An aspartate near the N terminus of methylated-DNA--[protein]-cysteine S-methyltransferase, a DNA repair protein, offers its negative charge to an approaching binder. The binder here is a nanobody, numbered sequentially along its chain. All structures come from modelling, and every effect on binding is predicted from them rather than measured.

Target sequence: MTDFQQLCYQTLKARVPAGKVITYAGLAQLINHPKAHRAVGSAMNKNPFAPEVPCHRVVKSNGELGGFAQDIKIKIKRLQKEGVQVINNKIVDFKTKVVKTI

Starting nanobody: EVQLVESGGGVVQPGGSLRLSCAASGFTLRVYFLYWYRQAAGIERELIAAISFEGEIKYVDSVKGRFTISRDNSENTMYLQMNSLRAEDTGLYYCARKDGVSFGRTRVSDMKSWGQGTLVTVSS

Modelled complex:
Amino acid sequence: MTDFQQLCYQTLKARVPAGKVITYAGLAQLINHPKAHRAVGSAMNKNPFAPEVPCHRVVKSNGELGGFAQDIKIKIKRLQKEGVQVINNKIVDFKTKVVKTI
Amino acid sequence: EVQLVESGGGVVQPGGSLRLSCAASGFTLRVYFLYWYRQAAGIERELIAAISFEGEIKYVDSVKGRFTISRDNSENTMYLQMNSLRAEDTGLYYCARKDGVSFGRTRVSDMKSWGQGTLVTVSS
């Protein structure tokens, strides 16, 4: 477990509650590493604490779900259980669901 | 390499005070959950205090009000201020870190890294 991974996981758990989402770039901004969105993506793929660390709440900047196909089905199930609707692989009402990071 | 090094142990009279240090190297202390344990002779290590990455603090009842956990992120060091020391506080004091996102389980086997310990003796 790297320091960067720990920071990603703890910040994601603390700052992105059920019913909300964050972008990869948004999480990178919250941890004060604003150019590290690819490393955030890698940390989400390696997350050993799912679903306590809610990597299913991390999405692309356009509101599309990221990740591998079988992971996308699990993301949708978890998001919908939390009241976040997904249609055509996109977050419904994305602007209201996304955590502001500025 | 990841290392934790305790220091500040010694011999002190009942009612006295000591400040223990836990210096970390090879990792950034502030992004982990950190723990103080103690071990009296013939007994398993017991949790005494913990601090989260956000600064939430927990103590066991036997030290509450007497011990204070803190950290200095610029020195990459955690501290345990021990006041009003008693004979039952005698033991080997360890610091430990756990990977993760909650205090969670605090068994000895749940810790990823340990220091070598510093001896505290409370006797007249």

That aspartate, D3, lies on a helical stretch of the target with Q6, Y9, Q10 and K13, beside the loop residues M1, T2, F49, E52 and V53. At the start, the nanobody's CDR1 meets D3, Q6 and Q10, its CDR2 rests on Q10, and its CDR3 reaches from M1 across the helix to E52 and V53. Each mutant is compared with the parent sequence, meaning the best design so far.

## Isoleucine at 31

Does V31->I weaken the predicted interaction between binder and target? Yes, it weakens it. In CDR1, V31 lies against the target's D3 and Q6, with backbone hydrogen bonds to Q6 and Q10. Isoleucine adds just one carbon, but the mutant cannot be placed reliably, so the cause is unclear.

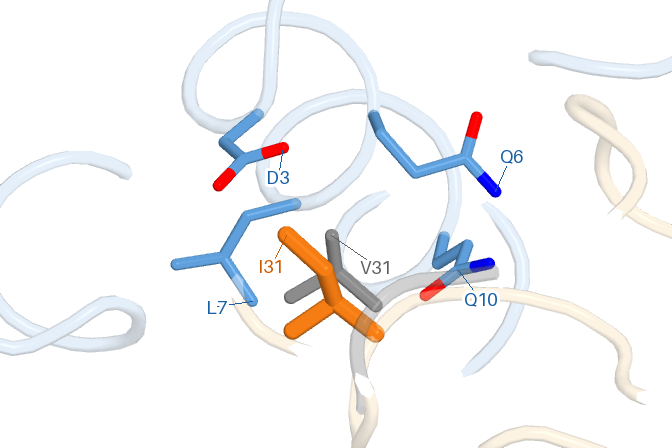
V31->I is shown near D3, Q6, L7 and Q10, with the old side chain gray, the new one orange and target residues blue. Only one of the repeated predictions is pictured each time, with dashes for its possible hydrogen bonds; the description keeps to bonds found in a majority of the models.

## Phenylalanine at 102

Is predicted binding lower or higher after S102->F? Lower. In CDR3, S102 hydrogen-bonds to the target's E52. Phenylalanine has no hydroxyl and may be too bulky here, though the mutant's position is too uncertain to tell.

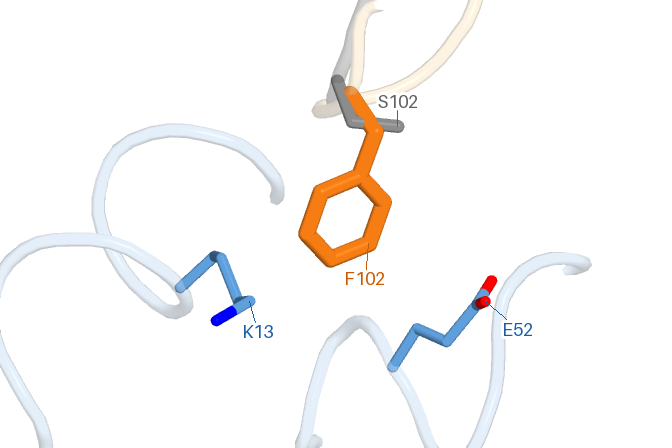
S102->F is shown beside the target's K13 and E52.

## Threonine at 32

Would Y32->T likely compromise the binder's modelled hold on the target? Yes, and severely. Y32 in CDR1 hydrogen-bonds to the target's D3 and rests against D3 and Q6. No dependable arrangement emerges for the mutant, but threonine is probably too short to replace the ring.

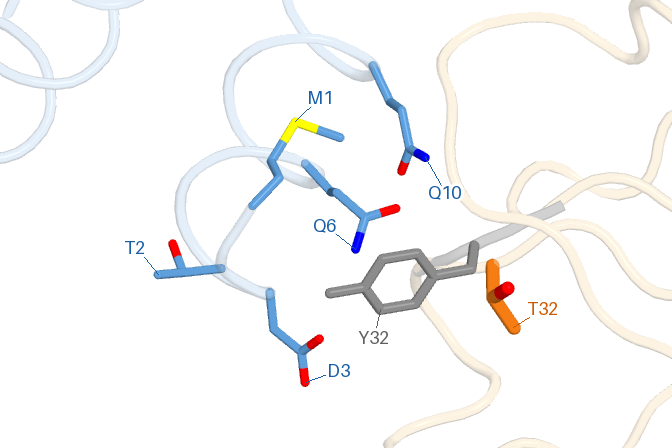
Y32->T is shown with the target's M1, T2, D3, Q6 and Q10.

## Threonine at 102

Is the effect of S102->T on computed affinity positive, negative or null? Negative. Threonine keeps a hydroxyl that could in principle reach the target's E52, as serine's does. The modelled complex is unreliable, however, and leaves the loss unexplained.

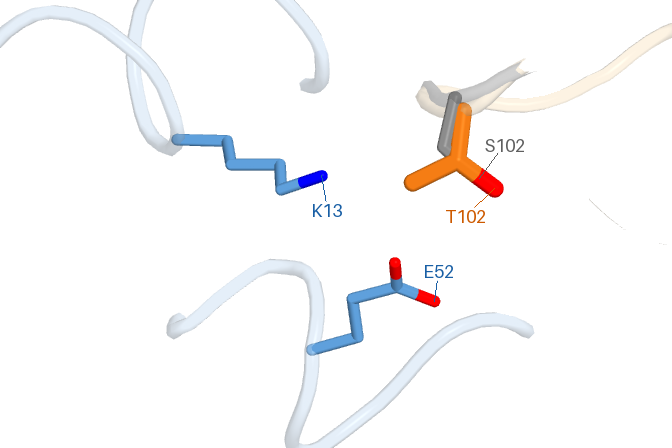
S102->T is shown beside the target's K13 and E52.

## Lysine at 28, serine at 53

Does T28->K/F53->S weaken the predicted interaction? Yes, it does. T28 in CDR1 hydrogen-bonds to the target's D3 through both backbone and side chain, while F53 in CDR2 covers the target's Q10. Losing either the threonine hydroxyl or the ring could matter, and the mutant's uncertain structure cannot separate them.

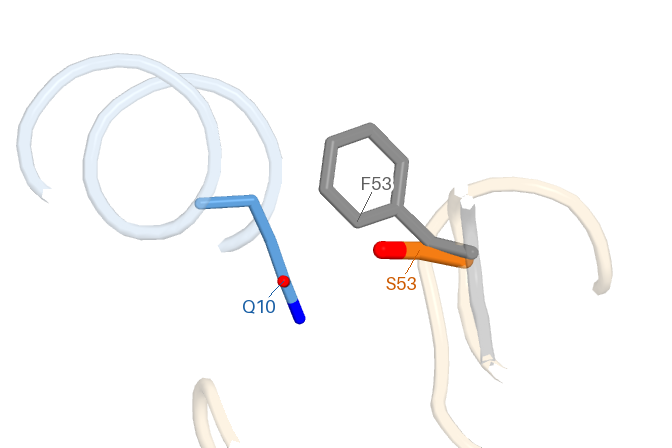
F53->S is shown beside the target's Q10.

## Glutamate at 53

Is expected binding lower or higher after F53->E? Much lower. A flat ring against the target's Q10 gives way to a flexible, charged side chain. The mutant has no trustworthy placement, but lost packing and the cost of burying a charge are plausible causes.

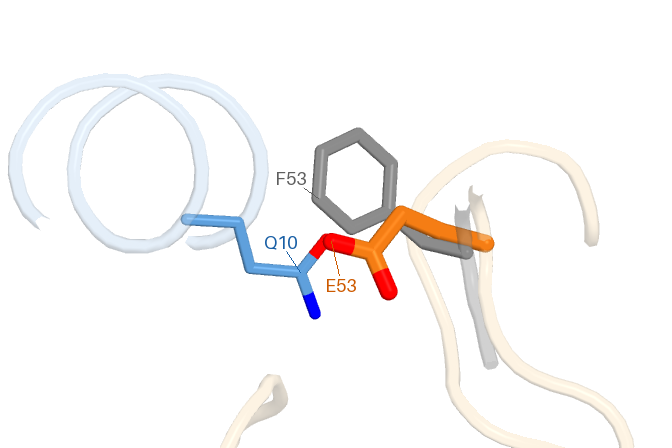
F53->E is laid onto the parent's pose beside the target's Q10.

## Valine at 102, aspartate at 104

Would S102->V/G104->D likely compromise the binder's hold? Unlikely; the hold is predicted to tighten greatly, and this mutant replaces the start as the parent sequence. V102 presses against the target's E52 where serine made a hydrogen bond, and the binder's R105 gains a salt bridge to E52. Position 104, also in CDR3, has no steady target contact before or after.

The gains apparently outweigh the loss of V31's packing on the target's D3 and of backbone hydrogen bonds from G100 and V101 to the target's Q10 and K13, respectively. This comparison alone cannot divide the credit between the mutations.

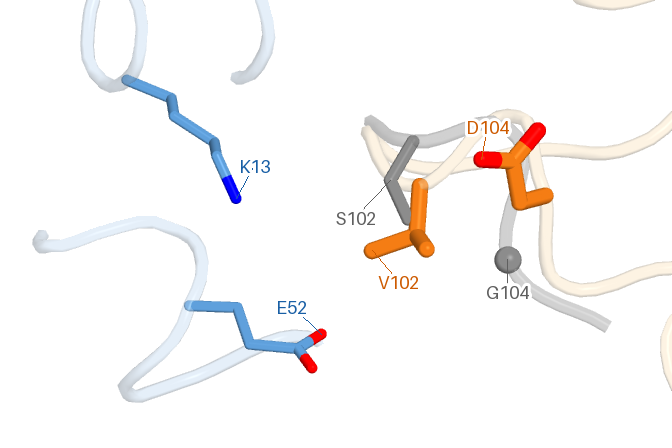
S102->V/G104->D is shown with the target's K13 and E52.

## Asparagine at 31

Is the effect of V31->N on predicted affinity positive, negative or null? Strongly negative. V31 now leans on the target's Q6, and polar asparagine may fill that space less well than a hydrocarbon. No reliable structure is available to confirm this.

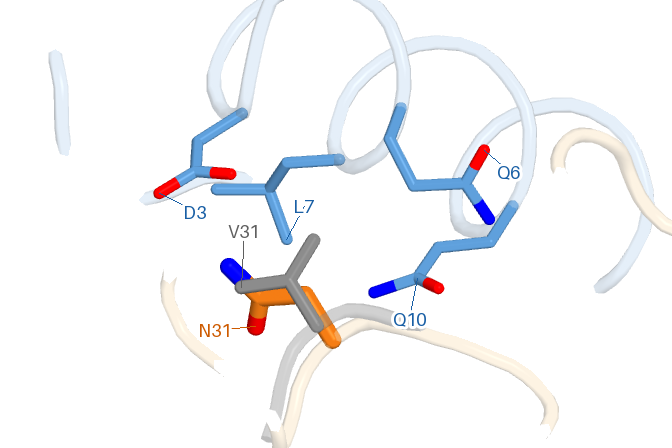
V31->N is shown with the target's D3, Q6, L7 and Q10.

## Isoleucine at 31 again

Does V31->I weaken the modelled interaction in the current parent sequence? No, the interaction tightens, and the mutation is carried forward. I31 keeps the contact with the target's Q6, reaches D3, and forms backbone hydrogen bonds to Q6 and Q10. The backbone of the binder's V101 also regains its bond to K13. Since the same mutation hurts the starting design, its value seems to depend on the changes in CDR3.

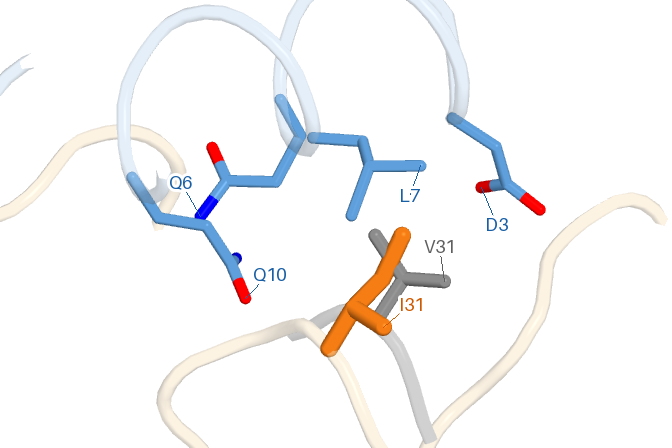
V31->I is shown with the target's D3, Q6, L7 and Q10.

## Histidine at 27, proline at 100

Is computed binding lower or higher after F27->H/G100->P? Far lower. F27 in CDR1 only grazes the target's D3, whereas the backbone of G100 in CDR3 hydrogen-bonds to the target's Q6. Proline restricts the backbone and could disturb that bond, but the mutant's placement is uncertain and either mutation may contribute.

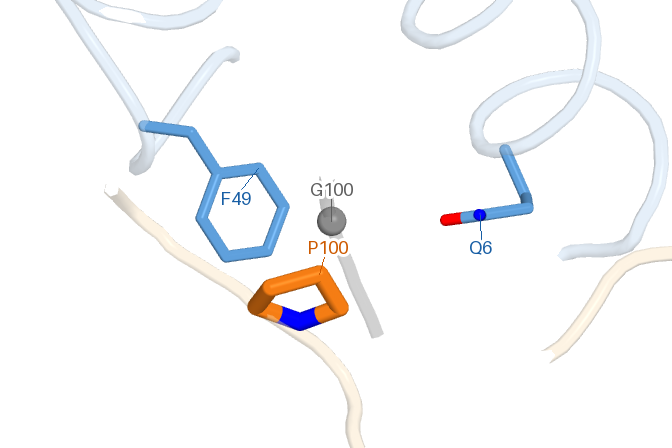
G100->P is laid onto the parent's pose near the target's Q6 and F49.

## Serine at 102

Would V102->S likely compromise the predicted hold? Yes, badly. Serine recovers its hydrogen bond to the target's E52, but the R105 salt bridge disappears and the binder's D104 sits close to E52, negative charge against negative charge. G100 regains its backbone bond to the target's Q10, while Y32 loses its bond to the backbone of D3. Valine itself therefore matters when D104 is present, perhaps by shaping the loop so that arginine faces the glutamate.

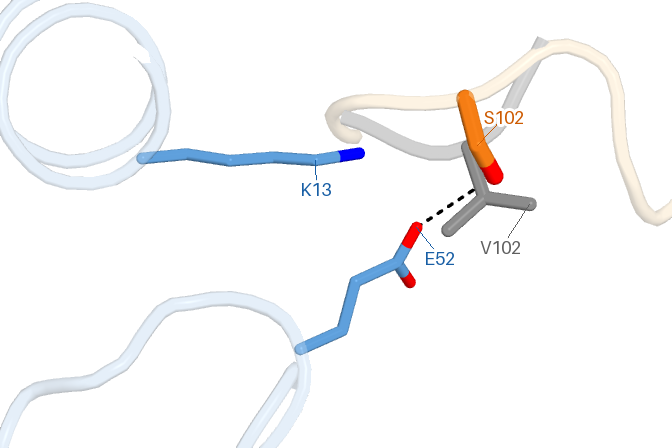
V102->S is shown beside the target's K13 and E52.

## Serine at 112

Is the effect of K112->S on expected affinity positive, negative or null? Positive, and the mutant becomes the parent sequence. Neither lysine nor serine at this CDR3 position touches the target consistently, so the contacts do not explain the gain.

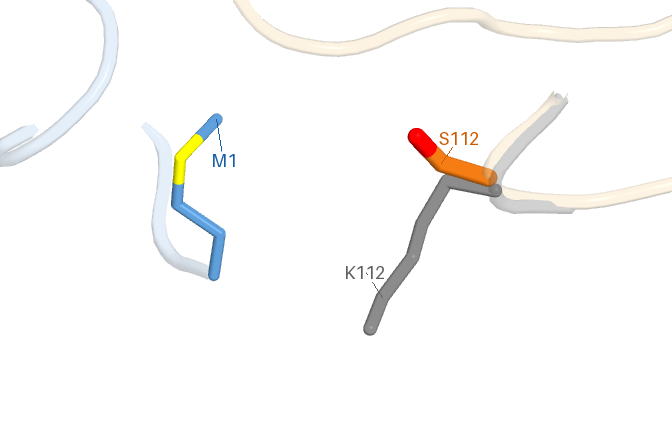
K112->S is shown with the target's M1.

## Asparagine at 27, alanine at 28

Does F27->N/T28->A weaken the computed interaction? Yes, it weakens it. N27 gains packing and a hydrogen bond with the target's D3, but A28 keeps only its backbone bond to that residue, and Y32 loses its bond to the D3 backbone. The new contacts seem not to repay those given up.

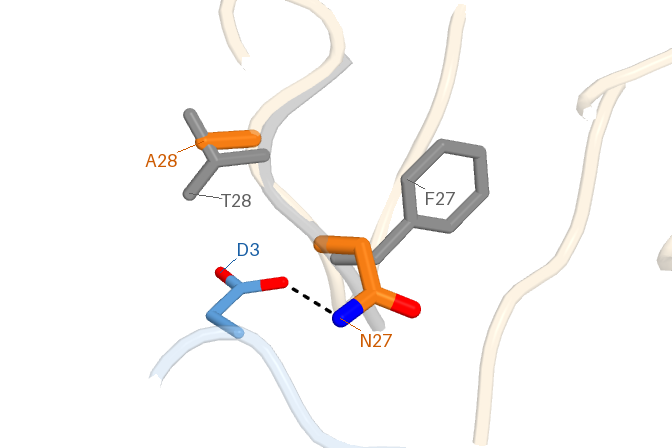
F27->N/T28->A is shown around the target's D3.

## Isoleucine at 99

Is predicted binding lower or higher after D99->I? Much lower. Both side chains at this CDR3 position lie against the target's M1 and F49, nonpolar neighbors that might seem to suit isoleucine. The contacts offer no explanation, though aspartate may help support the loop's shape.

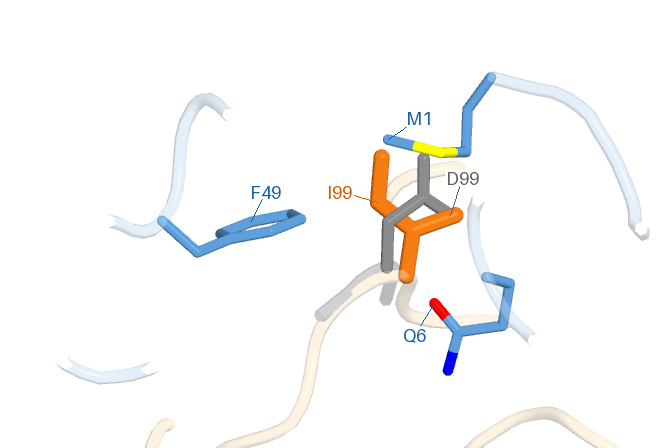
D99->I is shown with the target's M1, Q6 and F49.

## Leucine at 100

Would G100->L likely compromise the modelled hold? Yes, greatly. With no side chain, G100 brings its backbone within hydrogen-bonding reach of the target's Q6. Leucine, like proline earlier, may lack the room or flexibility to do so, although the mutant's structure is uncertain.

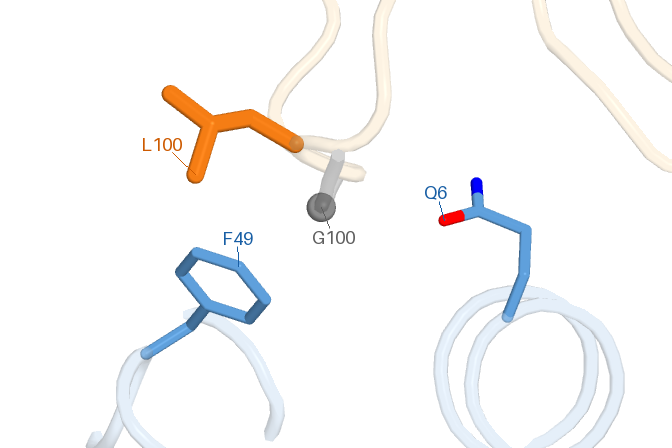
G100->L is shown near the target's Q6 and F49.

## Phenylalanine at 32, tryptophan at 53

Is the effect of Y32->F/F53->W on predicted affinity positive, negative or null? Negative. F32 still rests on the target's D3 and Q6, and W53 still covers Q10, but the tyrosine's hydrogen bonds to D3 and to the backbone of T2 and D3 are gone. The missing hydroxyl is the likelier cause, though neither mutation is tested alone.

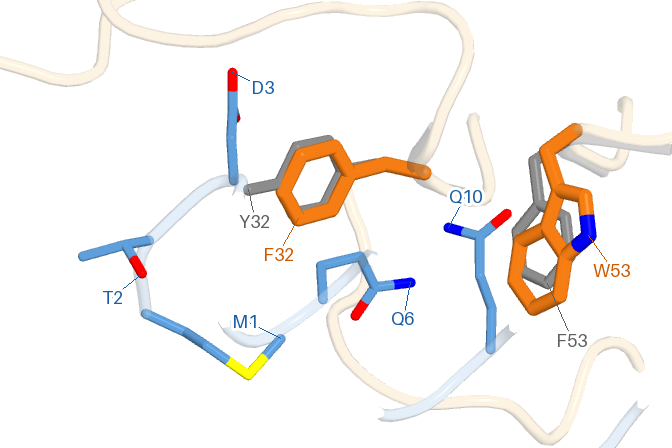
Y32->F/F53->W is shown with the target's M1, T2, D3, Q6 and Q10.

## What the target favors

Which design ranks highest? It is V31->I/S102->V/G104->D/K112->S, which has a confidently modelled interface and is predicted to bind far better than the start.

Its sequence: EVQLVESGGGVVQPGGSLRLSCAASGFTLRIYFLYWYRQAAGIERELIAAISFEGEIKYVDSVKGRFTISRDNSENTMYLQMNSLRAEDTGLYYCARKDGVVFDRTRVSDMSSWGQGTLVTVSS

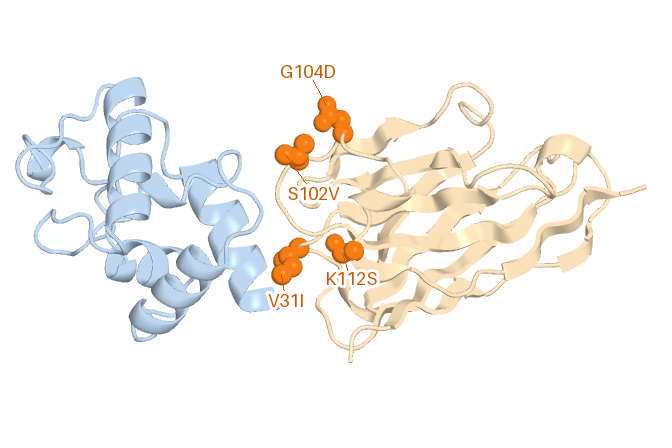
The whole complex is shown with the target pale blue, the binder pale orange and the side chains that differ from the start as orange spheres.

What does this target want from a binder? Along the target's D3, Q6 and Q10, the predictions favor hydrogen bonding combined with close packing: threonine at binder position 28, tyrosine at 32, an aromatic ring at 53, and a branched hydrocarbon at 31, with isoleucine preferred only alongside V102 and D104. In CDR3 they favor aspartate at 99, glycine at 100 and, for unclear reasons, serine at 112. V101, never varied, spans the target's helix and its E52 loop, while valine at 102, together with D104, accompanies the salt bridge from R105 to E52.

The predictions disfavor removing the rings at 32 or 53, putting asparagine at 31 or isoleucine at 99, adding bulk at 100, and leaving a negative charge close to the target's E52.